Student: The starting design is an 85-residue minibinder: SRKYNAPYYYEKDKDGNIYLRDLFTGEAIEMPLEEAIDFLENLSEYEKEEGMSEEEYERYKKIQKKSTRKTLKALKKLREERENQ

Its target is an IraD/Gp25-like domain-containing protein: MAQYTITNQPTPVDFECNNDILERTLQNCKNLLMTRMGEIPYDRYRGFDQTLYELPIQEMNEALVPELDRLMMWEPDAEVVEAEARIDENGECLITMTVEINLEES

This is the structural model for those sequences.
Amino acid sequence: MAQYTITNQPTPVDFECNNDILERTLQNCKNLLMTRMGEIPYDRYRGFDQTLYELPIQEMNEALVPELDRLMMWEPDAEVVEAEARIDENGECLITMTVEINLEES
Amino acid sequence: SRKYNAPYYYEKDKDGNIYLRDLFTGEAIEMPLEEAIDFLENLSEYEKEEGMSEEEYERYKKIQKKSTRKTLKALKKLREERENQ
Repeated sequence: MAQYTITNQPTPVDFECNNDILERTLQNCKNLLMTRMGEIPYDRYRGFDQTLYELPIQEMNEALVPELDRLMMWEPDAEVVEAEARIDENGECLITMTVEINLEES
Repeated sequence: SRKYNAPYYYEKDKDGNIYLRDLFTGEAIEMPLEEAIDFLENLSEYEKEEGMSEEEYERYKKIQKKSTRKTLKALKKLREERENQ
């Protein structure tokens, strides 16, 4: 059981892992976090609810884990462990999400 | 049918009404808490759609299993909270 931290920053996913399935799973988690709800026409709900960015930071943090729980349902091998949103020095919202990856047994 | 065996998550409004929302389509079905639990406990396995690859099918089955497990756990926790009030 391993935990990984993923952010909404436009940095490459660079996990030190020796497993192609694990790397693809983590990349999918990152892609889900970076995709806006509605961006994918055929799967409109496969994406992050961007209206949360409009909330005051305290309210966003209250809604964050429930929203990420919903979002990560699109990646069945990932579970949200914790998450936090904060406003960085540039006024942009930084989301940090920790996921547990359970590559499953069938 | 397919529209009744989708992956679901739940929403609760300010009046306490429960909605099971289809993860894929966004459609919601309002039902009482106990009915939502029963519905999910008896949810049929996701069925392969015409034209769907085996890979897509297996992935969607996993999505349904995960959503059902998590949603059912959350609804049972909500039931316990309501019984303690």

How does the binder sit?

Tutor: The structures and binding effects here are all computed, not measured, and may be mistaken. Binder Leu23 and Phe24, in a loop, and Ile63 and Ser67, on helix 2, cover a hydrophobic patch formed by target Met73, Trp74 and Pro76. From strand 1, binder Tyr9 leans on target Arg70 and Met73. Helix 2 also supplies positive charges: Arg59, Arg69 and Lys70 pair with target Glu75, Glu79 and Asp69 respectively, while binder Lys66 hydrogen-bonds to the target's backbone.

Student: Each trial mutates the best design so far, the parent. What does G26I/K62F do?

Tutor: Predicted affinity decreases sharply. In the parent, Gly26 on strand 3 grazes target Tyr45, and Lys62 on helix 2 rests against target Pro76. The variant has no reliable placement. Isoleucine may crowd a spot suited to glycine, or phenylalanine may fit poorly near target Asp77.

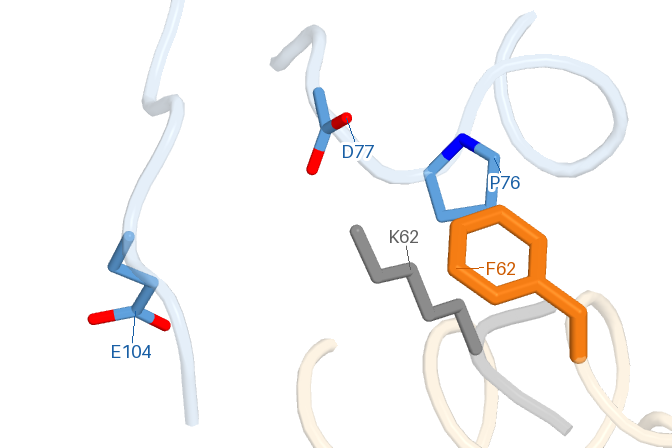
K62F with target Pro76, Asp77 and Glu104, showing the old side chain in gray, the new in orange and target residues in blue. Only one of the repeated predictions is pictured each time, with dashes for its possible hydrogen bonds; the description keeps to bonds found in a majority of the models.

Student: What about Y9Q/I63W?

Tutor: It scores far below the parent, with no convincing pose. Glutamine removes the ring that lies against target Arg70 and Met73, and tryptophan may be too bulky for isoleucine's place against target Trp74 and Pro76. Either mutation could be responsible.

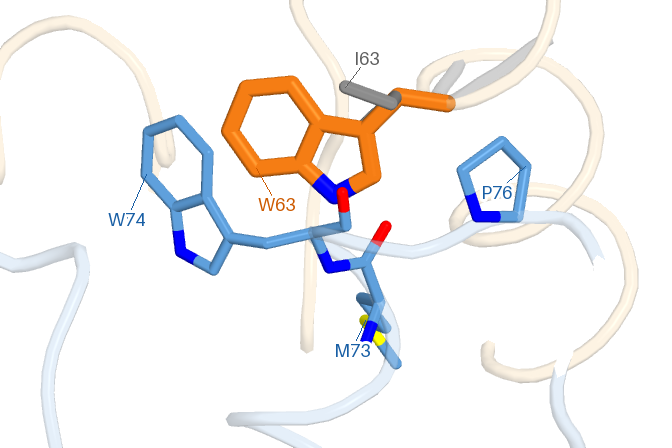
I63W laid onto the parent's pose, with target Met73, Trp74 and Pro76.

Student: And L23I/T25S, both in the loop?

Tutor: That comes out behind in the prediction. Binder Leu23 reaches target Met73 and Trp74, but isoleucine keeps only Met73, perhaps because it branches closer to the backbone. Serine brushes target Tyr45 just as threonine does, and a new contact between binder Lys70 and target Glu79 does not make up the difference.

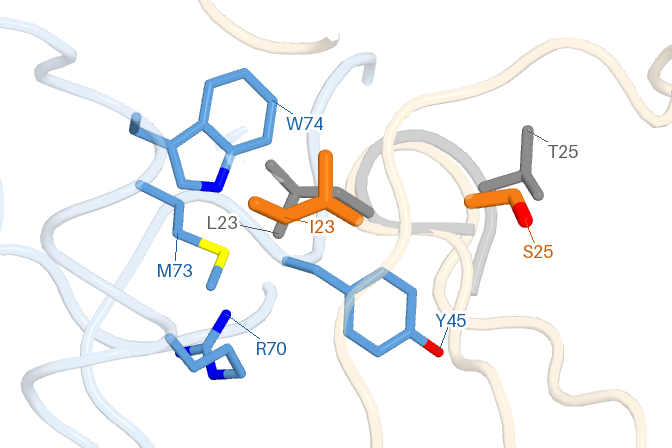
L23I/T25S with target Tyr45, Met73 and Trp74.

Student: How does F24Y/G26M fare?

Tutor: It is much less likely to bind, by the model. The ring against target Trp74 gains a hydroxyl, and the glycine near target Tyr45 gains a long side chain. No trustworthy pose remains. Both replacements of binder Gly26 accompany large losses, so space may be tight there, though neither occurs alone.

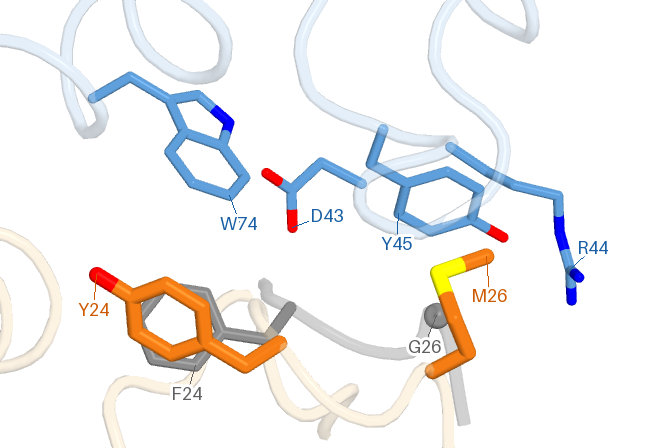
F24Y/G26M with target Asp43, Tyr45 and Trp74.

Student: What happens with Y9R/R69Y?

Tutor: The pair is predicted to be severely damaging, and its placement is uncertain. Arginine at binder position 9 would bring a positive charge beside target Arg70, while tyrosine at 69 cannot keep the salt bridge to target Glu79.

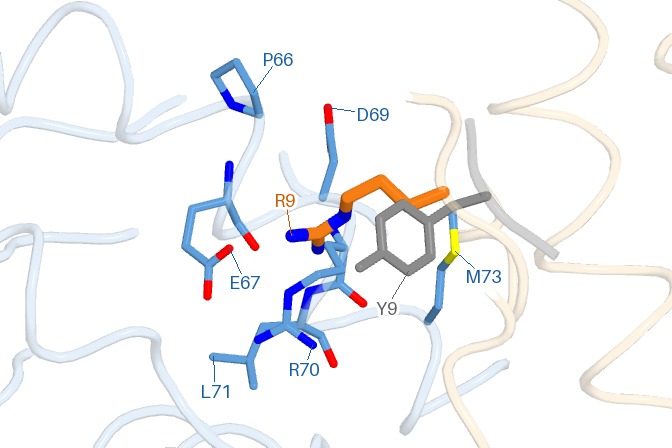
Y9R laid onto the parent's pose, with target Asp69, Arg70 and Met73.

Student: And T25L/K70I?

Tutor: It scores about level with the parent, which is kept. Binder Leu25 makes a backbone hydrogen bond to target Tyr45. Position 70 trades its salt bridge with target Asp69 for hydrophobic contact with Met73, so gains and losses may cancel.

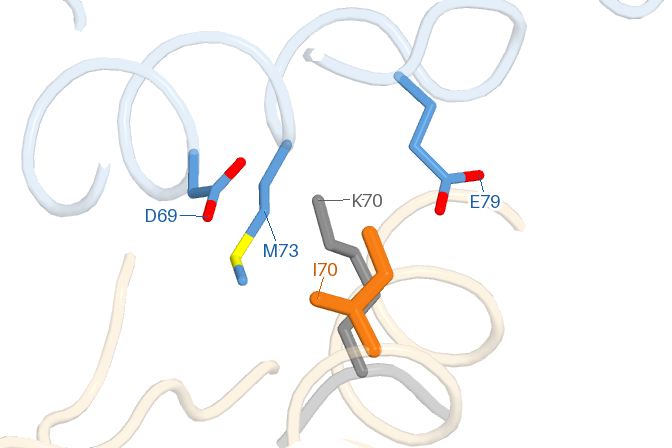
K70I with target Asp69, Met73 and Glu79.

Student: What does L23V/T71I do?

Tutor: Predicted affinity decreases, and the binder sits differently. The shorter valine loses target Met73 and Trp74 and only skims Arg46. On helix 2, position 71 loses its faint touch on target Met73. As with L23I, leucine's reach seems to matter.

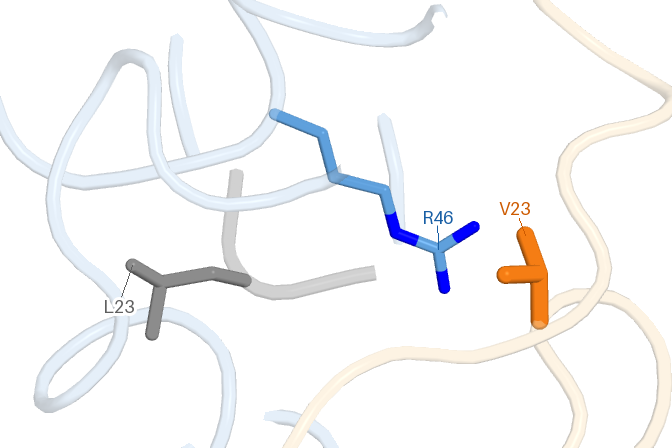
L23V with target Arg46, the parent laid onto the new pose.

Student: How about T25I/R69Y?

Tutor: It is predicted to be tolerated, without a gain, so the parent stays. Binder Ile25 forms a backbone hydrogen bond to target Tyr45, while Tyr69 gives up the bridge to target Glu79 and finds no lasting partner. That points to Y9R as the likelier culprit in Y9R/R69Y.

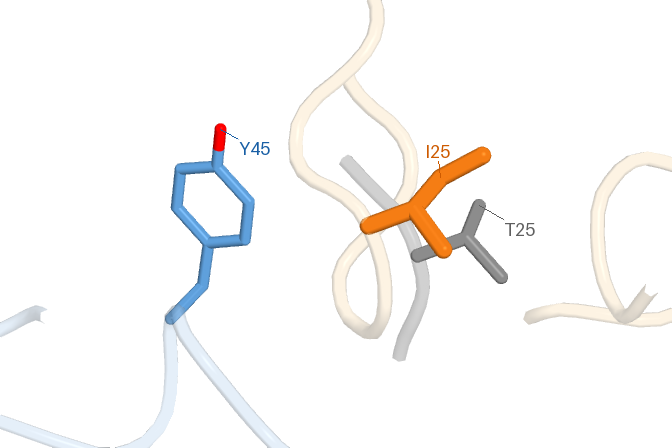
T25I with target Tyr45.

Student: And F24A/I63M?

Tutor: This scores below the parent. Methionine keeps isoleucine's contacts with target Trp74 and Pro76, but alanine only grazes target Tyr42 and Trp74. Shrinking position 24 may cost something, or the flexible methionine may fit less snugly at 63.

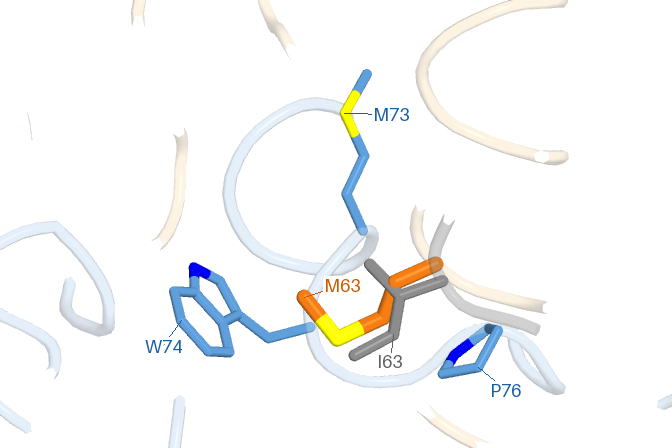
I63M with target Met73, Trp74 and Pro76.

Student: What comes of R59H/K62H?

Tutor: Predicted affinity hardly changes, and neither mutation is kept. Binder His59 hydrogen-bonds to target Arg46, replacing arginine's links to target Trp74 and Glu75, and binder His62 leaves target Pro76 to bond with Asp77. Binder Tyr60 gains a bond to target Asp43, while binder Lys66 swaps its backbone partners for target Asp77 and Asn102. One polar network apparently substitutes for another.

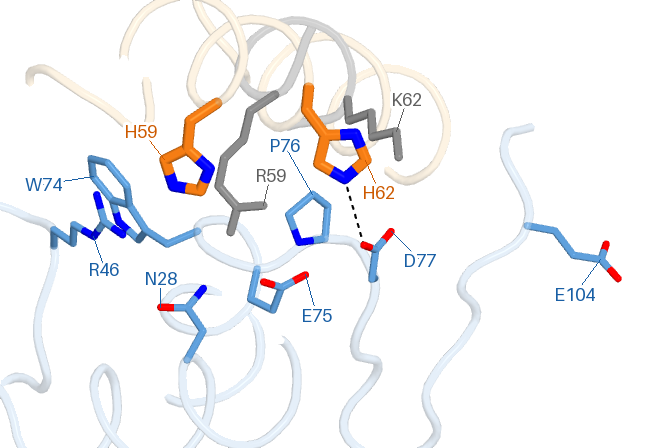
R59H/K62H with target Arg46, Glu75, Pro76 and Asp77.

Student: What about F24L/I63D?

Tutor: It comes out far behind in the prediction, with no dependable pose. Aspartate would put a charge against target Trp74 and Pro76, and burying an unpaired charge is usually costly. Changing binder Phe24, which also touches that tryptophan, may contribute.

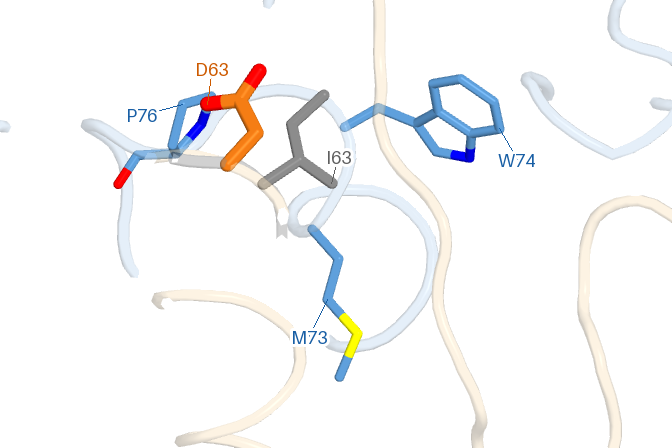
I63D laid onto the parent's pose, with target Met73, Trp74 and Pro76.

Student: And F24E/A74L?

Tutor: By the model, binding is far less likely, and no clear pose emerges. Glutamate probably suits the surface of target Trp74 poorly. Binder Ala74, on helix 2, has no stable target contact, but enlarging it could disturb the binder itself.

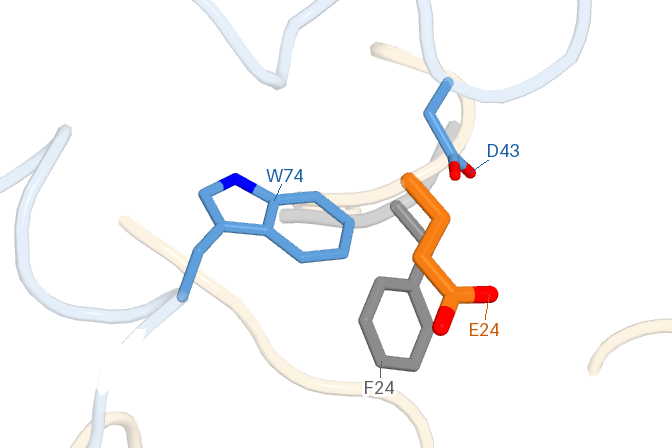
F24E with target Asp43 and Trp74.

Student: How does K66M/K70N do?

Tutor: It is predicted to be damaging. Methionine still lies against target Pro76, but lacks the amino group with which lysine bonds to the backbone of target Met72, Glu75 and Ala78. Asparagine loses the bridge to target Asp69, and binder Arg69 also lets go of target Glu79. Together, these polar losses plausibly explain the drop.

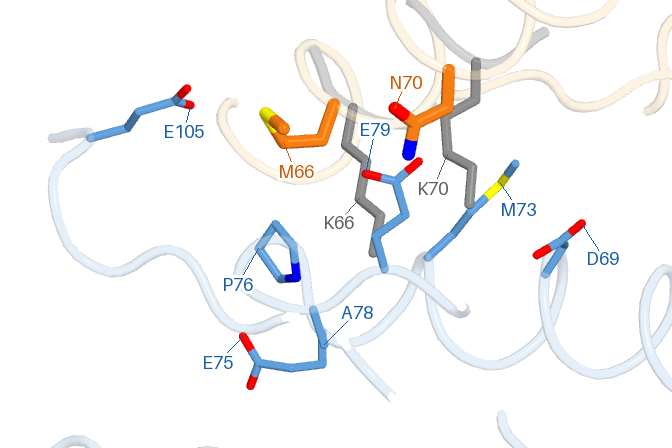
K66M/K70N with target Asp69, Glu75, Pro76 and Ala78.

Student: What about Y9R/L23I?

Tutor: Predicted affinity decreases steeply, leaving the placement unresolved. Both original side chains touch target Met73. The loss exceeds that of L23I/T25S, again suggesting that arginine is unwelcome beside target Arg70.

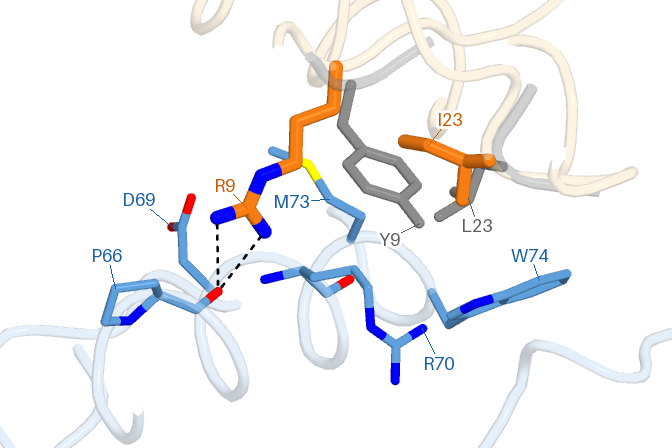
Y9R/L23I with target Arg70, Met73 and Trp74.

Student: And K12E/R59Y?

Tutor: It scores above the parent and replaces it. Binder Arg59 pairs with target Glu75 but sits near the like charge of target Arg46. Tyrosine gives up that salt bridge, hydrogen-bonds to Arg46, lies against Arg46 and Trp74, and keeps the bond to the Trp74 backbone. Binder Thr25 and Tyr60 gain hydrogen bonds to target Tyr45 and Asp43 respectively, though binder Lys66 loses those to target Met72 and Glu75, and binder Arg69 loses its bridge.

Replacing repulsion with packing is a plausible explanation. Position 12, on strand 1, has no steady contact before or after, yet its charge reversal could also contribute.

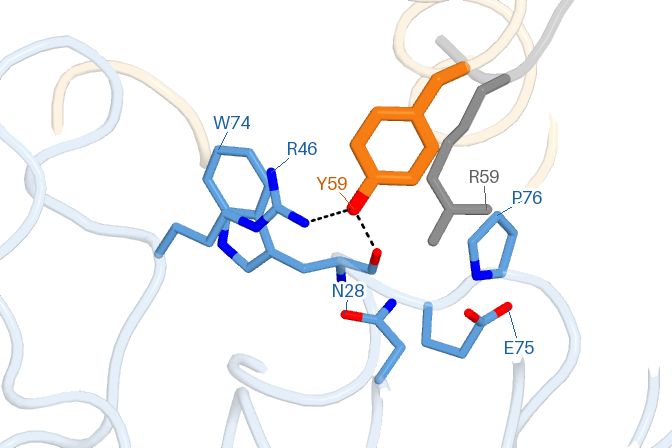
R59Y with target Arg46, Trp74 and Glu75.

Student: From that parent, what does Y9W/Y59A do?

Tutor: It falls far behind in the prediction and cannot be placed reliably. Alanine strips away the ring that meets target Arg46 and Trp74, and tryptophan may be oversized against target Arg70 and Met73. Their effects cannot be separated.

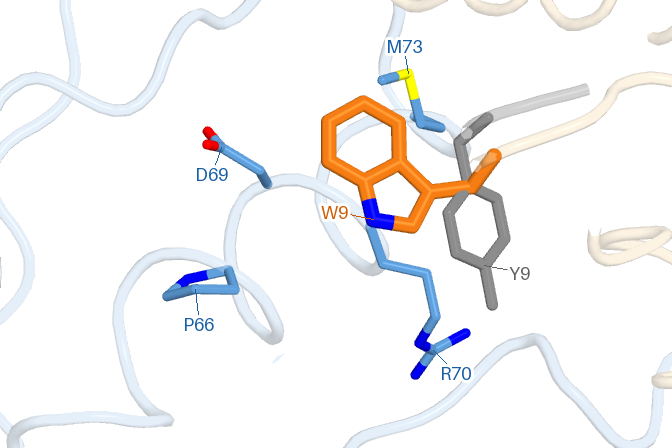
Y9W with target Asp69, Arg70 and Met73.

Student: How about K62N/K66E?

Tutor: That scores far below the parent, without a credible pose. Both parent lysines rest on target Pro76, and binder Lys62 now also pairs with target Asp77. Removing both positive charges and adding a negative one probably clashes with this acidic stretch of the target.

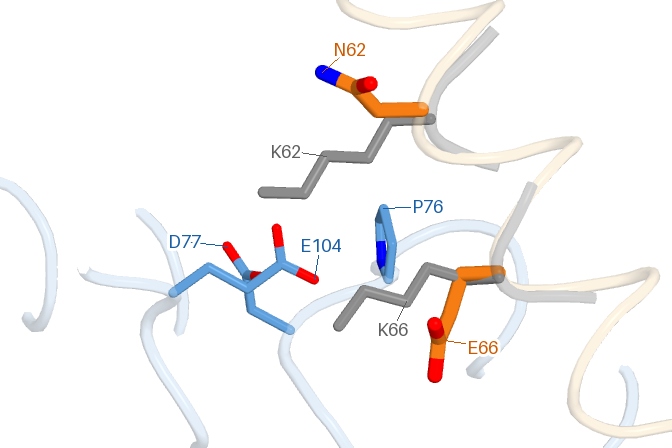
K62N/K66E laid onto the parent's pose, with target Pro76, Asp77 and Glu104.

Student: And F24M/T71S?

Tutor: Predicted affinity increases, and this becomes the parent. Neither new side chain holds a steady target contact, whereas Phe24 lay on target Trp74 and Thr71 brushed target Met73. The pose shifts: binder Arg21, on strand 2, now lies against target Tyr45 and hydrogen-bonds to it, and binder Tyr59 meets target Pro76. The hydrogen bonds from binder Thr25 and Tyr60 disappear. The mutated residues' own contacts do not explain the gain, which may come from the repositioning.

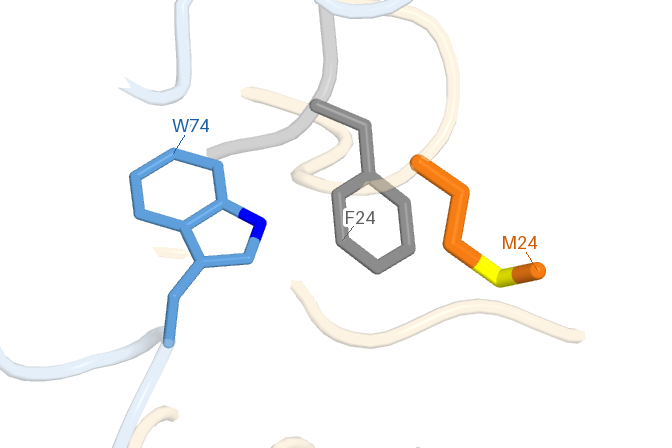
F24M with target Trp74.

Student: Which design is best overall?

Tutor: The one carrying K12E/F24M/R59Y/T71S, which scores far above the start and has a confidently predicted interface: SRKYNAPYYYEEDKDGNIYLRDLMTGEAIEMPLEEAIDFLENLSEYEKEEGMSEEEYEYYKKIQKKSTRKSLKALKKLREERENQ

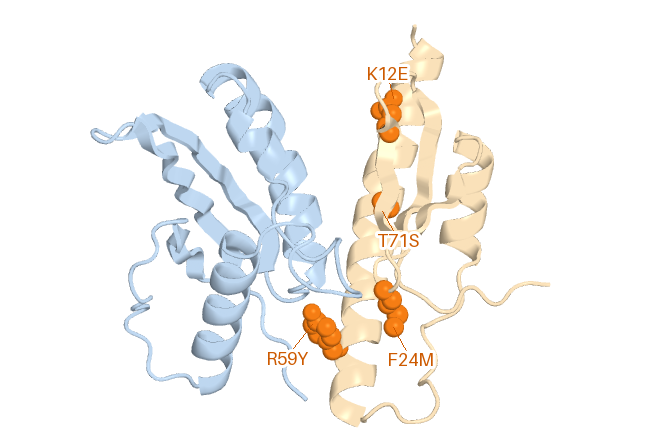
The final complex, with the target pale blue, the binder pale orange and the side chains changed by K12E/F24M/R59Y/T71S as orange spheres.

Student: So what does this target want from a binder?

Tutor: The predictions favor well-fitted hydrophobic cover for target Met73, Trp74 and Pro76: tyrosine at binder position 9, leucine at 23 and a medium-sized nonpolar side chain such as isoleucine at 63. At 59 they favor tyrosine, which in the final design touches target Pro76 and bonds to the Trp74 backbone. Binder Arg21 extends the interface to target Tyr45.

Around that patch they favor positive charge on helix 2, with Lys62 facing target Asp77, Lys66 reaching the backbone of target Met72, Glu75 and Ala78, and Arg69 and Lys70 facing target Glu79 and Asp69. Binder positions 69 and 70 look more negotiable, and position 24 need not be aromatic, although methionine is its only replacement found in an improved design.

The predictions argue against acidic residues at binder positions 24, 63 and 66, arginine at 9, isoleucine or valine at 23, and bulk at 26. Since every trial pairs two mutations, each of these preferences remains an inference.